User: Which surface of the target does this nanobody cover? The target is an OmpR family DNA-binding response regulator from Alphaproteobacteria.

Target: MSAAALLLVVEDEPLILMELETALEDAGFQVLSAHDAKTAMRLYGERSADVRAVLTDIRLGNGPTGWDVARHARESVPTLPVVYVSGDSAGDWAVHGVPNSVMIPKPYAFAQIVTAVSTLMNAPDQLLTQPQN

Starting nanobody: QGQLVESGGGLVQPGGSLRLSCADAGDSFSNSFLAWYRQAPGKERELVARITVKGRIKYADFVKGRFTISRDNAKSTLYLQMNSLKPEDTAMYYCARVDSLILGQAYWGQGTRVTVSA

Predicted complex (target, then binder):
Amino acid sequence: MSAAALLLVVEDEPLILMELETALEDAGFQVLSAHDAKTAMRLYGERSADVRAVLTDIRLGNGPTGWDVARHARESVPTLPVVYVSGDSAGDWAVHGVPNSVMIPKPYAFAQIVTAVSTLMNAPDQLLTQPQN
Amino acid sequence: QGQLVESGGGLVQPGGSLRLSCADAGDSFSNSFLAWYRQAPGKERELVARITVKGRIKYADFVKGRFTISRDNAKSTLYLQMNSLKPEDTAMYYCARVDSLILGQAYWGQGTRVTVSA
């Protein structure tokens, strides 16, 4: 297995998840995919030592949300890079987003995902600031 | 518009063949990630095959060489050639696309029914 960075990608629309997986692998990442928050949190628990960032949709059908996935992941790695994607307003991100995360509104270009993940993963060894109100 | 319309379904004997088509009236077809999905009664929708913008193809394990996905960008049409059909292939077949430049939204057709009766 290559030393490429492993991303946890959570998206409930199966075709979008498959496109994200394909595009991220082509960009040189390894991808661990889930279509709901419960599966995402279970997979993260199994691979937390390996996962370098989380990319998650906020609304994941019924049940836990992308907010829950990110908080769960940050319990074991408090500075884990997190990128949210959302169709909703930035207000919810200010209230529910984990510190120093990024929120990308839908619809989004794939390049925005790669830029956000790469920027967060390459940040210095200091904590980033809380999301703006 | 981006409306997807499937056709080519029908009733067929086991071992028979059908060719499904999916026409897209929109202008972004050639930049789209395209797929066929199916849903049998009482089951969840499952991937049959997908084809990327650059023509890279993936099939579900159950296909086992029986189906061929293809795209014709000039006609804005996605195809599924289905050979050696089995009763378990009975399902509603849907085409779907995601624009590779603007992610976050998938477009689905209304489906075409395939029935394989013994």

Expert: It covers a helix spanning target Pro14 to Asp26, where hydrophobic and acidic side chains mix, plus neighbouring Glu13 and the stretch from Lys106 to Phe110. Numbering runs sequentially along each chain, without an antibody scheme. Every structure and outcome here is computed, not measured.

User: Tighter or looser binding after the nanobody mutations Arg56 to Tyr, Ala96 to Met and Gly104 to Tyr?

Expert: Far looser, by prediction, with no reliable binding arrangement. In CDR2, Tyr cannot replace Arg56's salt bridge to target Asp26. The CDR3 mutations add bulk where small residues only graze the target, so crowding may contribute.

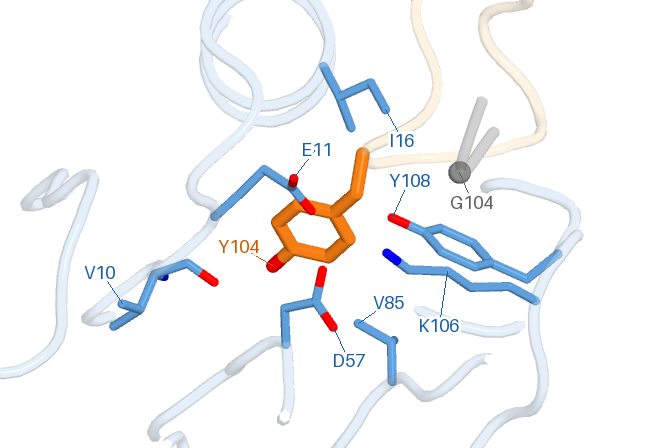
Gly104 to Tyr, overlaid on the earlier pose near target Ile16, Lys106 and Tyr108, with the old side chain gray, the new orange and target residues blue. Throughout, dashed lines are the polar contacts of just the one model drawn; some don't hold up in repeat predictions, and the text doesn't count them.

User: Does Asp99 to Asn strengthen or weaken the complex?

Expert: It strengthens the modelled complex, and this variant becomes the baseline. Neither side chain at this CDR3 position steadily touches the target, though nanobody Ala106 gains contact with target Leu15. Removing a negative charge may suit the acidic surface, but direct contacts don't explain the gain.

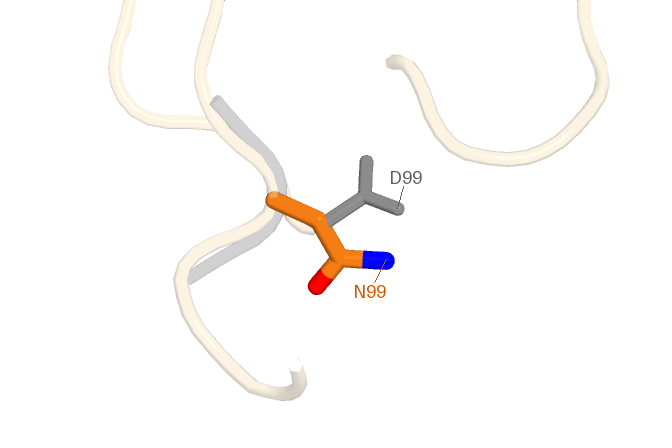
Asp99 to Asn, with no target residue near enough to draw.

User: If we change Phe33 to Lys, Arg56 to His and Val98 to Ile, do we lose affinity?

Expert: Yes, predicted affinity falls steeply, and no convincing complex emerges. In the baseline, Phe33 of CDR1 lies against target Leu15, Met18, Glu19 and Thr22. Lys lacks that flat ring, His is a poor salt-bridge partner, and Ile enlarges a CDR3 contact with target Leu15 and Ile16. Any could be responsible.

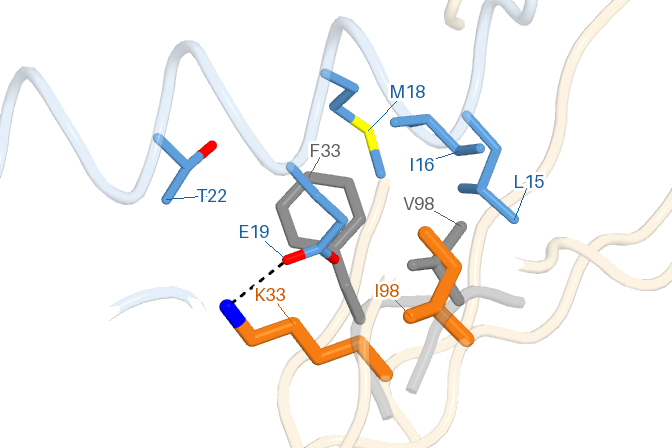
Phe33 to Lys and Val98 to Ile, beside target Leu15, Ile16, Met18 and Glu19.

User: Is binding tighter or looser with Asn31 to Leu, Leu103 to Gly and Gln105 to Arg?

Expert: Much looser in the prediction, which cannot settle on a placement. Nanobody Asn31 and Gln105 make little or no contact beforehand, whereas Leu103 in CDR3 rests against target Glu19, Tyr108 and Phe110. Gly removes that side chain, but its effect isn't isolated here.

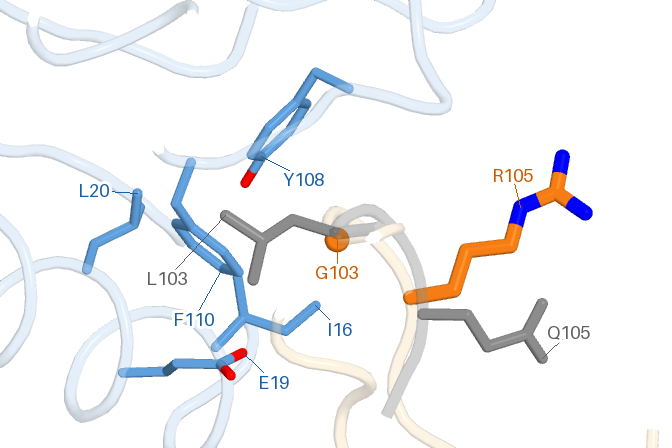
Leu103 to Gly and Gln105 to Arg, near target Ile16, Glu19, Tyr108 and Phe110.

User: Do Arg50 to Leu, Val98 to Asp and Gly104 to Met strengthen or weaken the complex?

Expert: They weaken it, as modelled. Leu50 in CDR2 keeps the contact with target Met18. Met104 reaches target Glu19, Leu20, Tyr108 and Phe110, taking over nanobody Leu103's backbone hydrogen bond to Tyr108. However, Asp98 puts a negative charge against hydrophobic target Leu15 and Ile16 and close to Glu19, a plausible penalty.

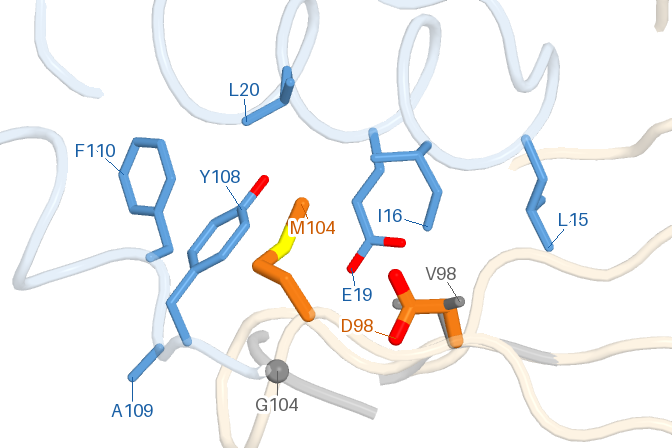
Gly104 to Met and Val98 to Asp near target Leu15, Glu19 and Tyr108, with the old binder overlaid on the new pose.

User: Would Asn31 to Leu, Arg56 to Lys and Gly104 to Leu cost affinity?

Expert: Yes, computed affinity drops sharply, leaving the new contacts uncertain. Lys keeps the positive charge facing target Asp26 but has less reach than Arg. Leu104 may restrict a backbone that only brushes target Ile16 and Lys106.

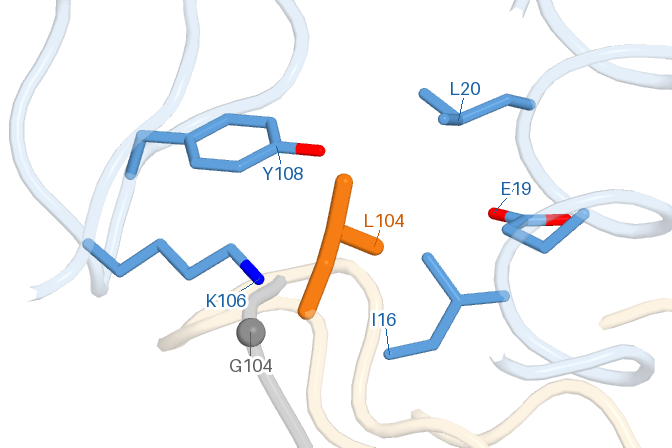
Gly104 to Leu, overlaid on the earlier pose near target Ile16, Lys106 and Tyr108.

User: Tighter or looser after Arg97 to Gly, Val98 to Met and Ser100 to Asn?

Expert: Far looser is the expectation, without a dependable bound structure. These CDR3 mutations could make the loop floppier, disturb its fit against target Leu15 and Ile16, or break Ser100's hydrogen bond to target Glu19.

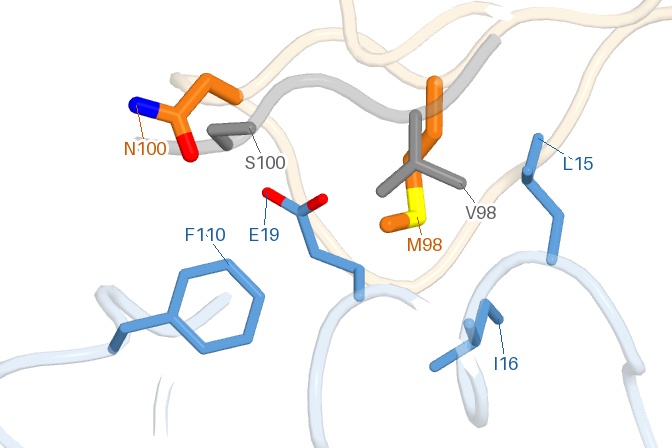
Val98 to Met and Ser100 to Asn, beside target Leu15, Ile16, Glu19 and Phe110.

User: Is the complex stronger or weaker with Phe33 to Tyr, Arg56 to Leu and Ser100 to Ile?

Expert: Much weaker, by prediction, and its geometry is unresolved. Leu and Ile cannot supply the baseline's polar links to target Asp26 and Glu19, while Tyr adds a hydroxyl that may need a partner on the helix.

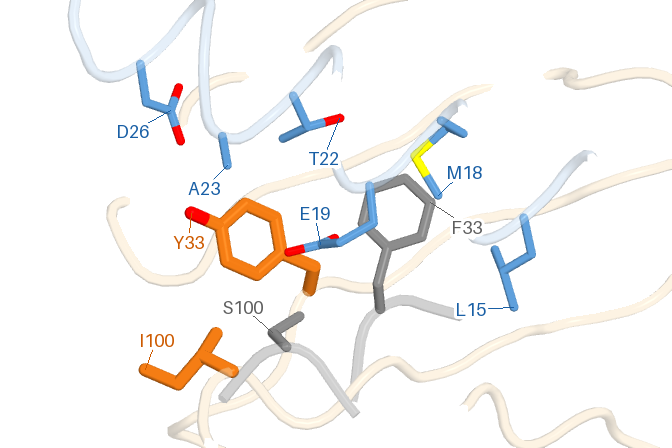
Phe33 to Tyr and Ser100 to Ile, near target Met18, Glu19 and Thr22.

User: Do we lose affinity with Phe33 to Tyr, Arg56 to Ser and Leu103 to Val?

Expert: Yes, a large loss is predicted, with no trustworthy placement. Besides the altered ring at 33, Ser is short and uncharged where Arg pairs with target Asp26. Val branches close to the backbone, which might disturb the hydrogen bond to target Tyr108.

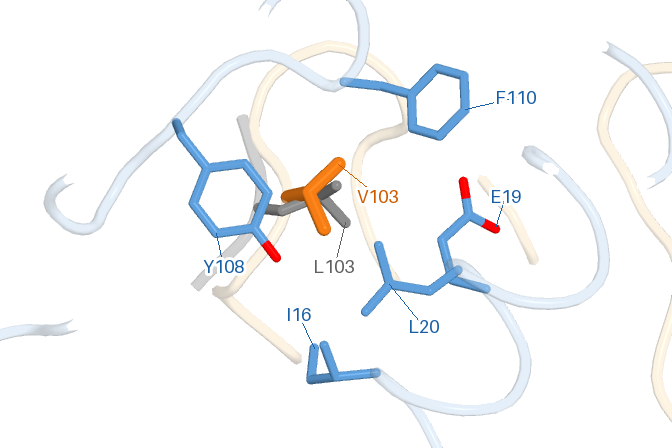
Leu103 to Val, beside target Glu19, Tyr108 and Phe110.

User: Tighter or looser with Phe33 to Tyr, Val98 to Tyr and Leu103 to Tyr?

Expert: Far looser, as computed, and no clear binding mode appears. All these nanobody positions already touch the target, so larger side chains may not fit, particularly a ring replacing compact Val against target Leu15 and Ile16.

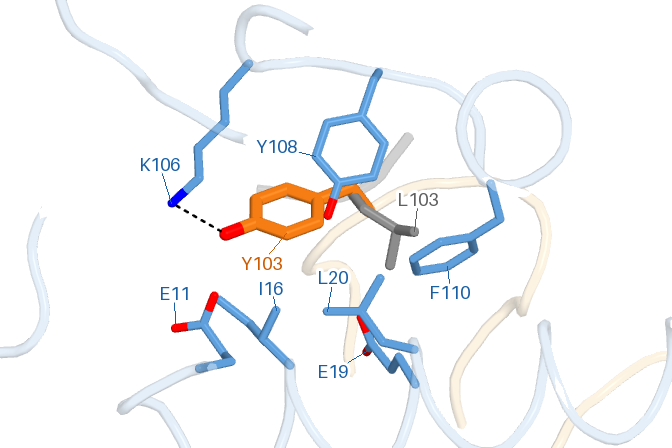
Leu103 to Tyr, near target Ile16, Glu19, Tyr108 and Phe110.

User: Do Phe33 to Tyr, Arg50 to Trp and Gly104 to Lys strengthen or weaken binding?

Expert: They greatly weaken predicted binding, and the new contacts cannot be trusted. Trp puts a rigid ring where flexible Arg meets target Met18, and Lys could be repelled by target Lys106. Tyr33 again has company, so its own cost is unknown.

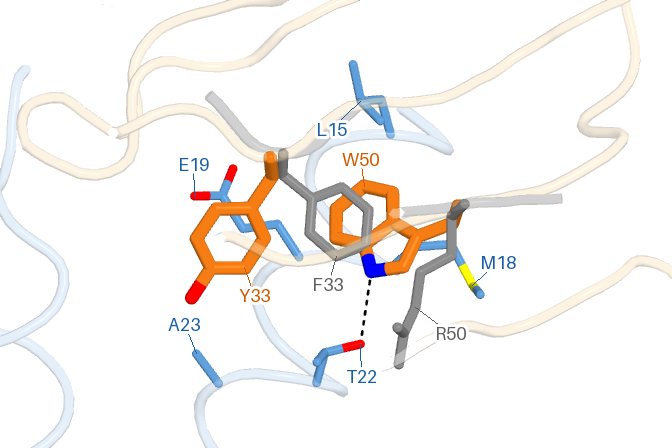
Phe33 to Tyr and Arg50 to Trp, beside target Leu15, Met18, Glu19 and Thr22.

User: If we change Arg50 to Gln, Lys58 to Trp and Leu103 to Met, does affinity fall?

Expert: No, predicted affinity rises, making this the baseline, with Asn99 retained. Gln50 touches target Leu15 as well as Met18, and Met103 keeps Leu's contacts while adding target Leu20. Trp58 in CDR2 has no consistent partner.

Nanobody Ala35 now meets target Leu15, and framework Tyr37 hydrogen-bonds to target Glu13 and the Leu15 backbone. Together these gains apparently outweigh losing the Arg56 salt bridge, Ser100's hydrogen bond and nanobody Leu47's contact with target Met18.

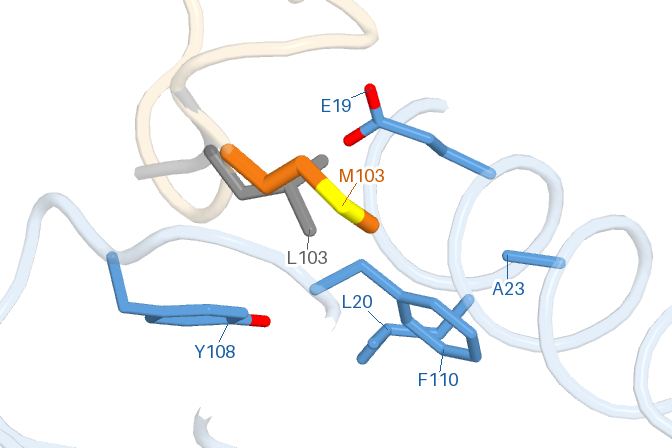
Leu103 to Met, beside target Glu19, Leu20, Tyr108 and Phe110.

User: Tighter or looser after Ile102 to Tyr, Met103 to Asn and Gln105 to Leu?

Expert: Much looser in the prediction, with the nanobody's position left in doubt. Its Ile102 and Gln105 both lean on target Pro107 in the baseline. Reshaping both while putting polar Asn near target Leu20 and Phe110 may spoil CDR3's fit.

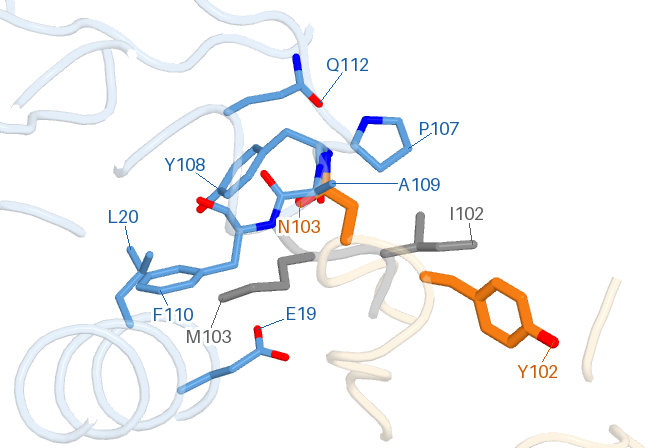
Met103 to Asn and Ile102 to Tyr, overlaid on the earlier pose near target Pro107, Tyr108 and Phe110.

User: Do Phe33 to Val, Arg56 to Gln and Met103 to Leu strengthen or weaken the complex?

Expert: They weaken the modelled complex severely. Val33 keeps target Leu15 and Glu19 but misses Met18 and Thr22. Gln56 loses Arg's hydrogen bond to target Thr22, and Leu103 gives up target Leu20. A new backbone hydrogen bond between nanobody Leu101 and target Phe110 seems insufficient to offset the thinner coverage of the helix.

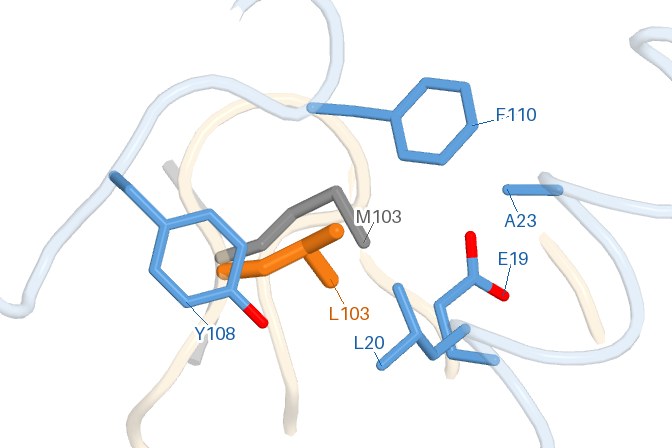
Met103 to Leu, near target Glu19, Leu20, Tyr108 and Phe110.

User: With Gln50 to Arg, Ile102 to Arg and Met103 to Gly, do we lose affinity?

Expert: No, we gain predicted affinity, and this variant becomes the baseline. Arg50 keeps target Leu15 and Met18 while adding a salt bridge to Glu19 and a hydrogen bond to Thr22. Arg102 still touches target Pro107. Gly103 gives up side-chain packing but retains the backbone bond to target Tyr108.

Nanobody Phe33 trades target Leu15, Met18 and Thr22 for Phe110, while Leu47 and Arg56 regain their earlier contacts. Gly103 also appears in a much poorer variant, so its value probably depends on the accompanying residues.

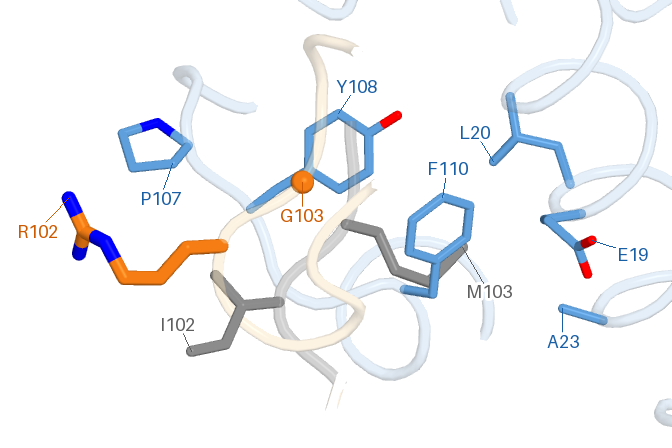
Met103 to Gly and Ile102 to Arg, near target Glu19, Pro107, Tyr108 and Phe110.

User: Which variant ranks highest overall?

Expert: That baseline, which is predicted to bind far better than the start. It carries Lys58 to Trp, Asp99 to Asn, Ile102 to Arg and Leu103 to Gly.

Sequence: QGQLVESGGGLVQPGGSLRLSCADAGDSFSNSFLAWYRQAPGKERELVARITVKGRIWYADFVKGRFTISRDNAKSTLYLQMNSLKPEDTAMYYCARVNSLRGGQAYWGQGTRVTVSA

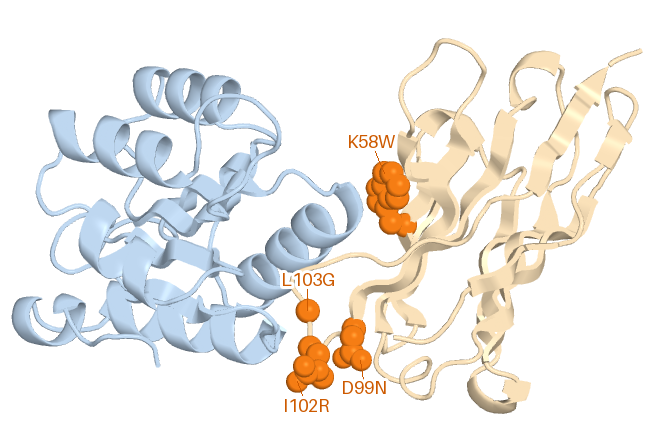
The whole final complex, with the target pale blue, the binder pale orange and side chains differing from the start as orange spheres.

User: What does this target want from a binder?

Expert: The predictions favor hydrophobic cover for the helix, with polar partners around it. Nanobody Ala35 and Val98 cover target Leu15, Leu47 and Trp58 cover target Met18, and aromatic Phe33 meets target Glu19 and Phe110. Long, positive Arg50 and Arg56 pair with target Glu19 and Asp26, while Tyr37 hydrogen-bonds to target Glu13.

Along target Lys106, Tyr108 and Phe110, they favor hydrogen bonds from the CDR3 backbone, with no fixed need for a large side chain at nanobody position 103. Neutral Asn over Asp at 99 is the only preference isolated by a single mutation.

They disfavor replacing nanobody Phe33, Arg56 or Ser100, putting bulk or negative charge at Val98, and enlarging Gly104, although each of these cautions rests on mutations made in combination.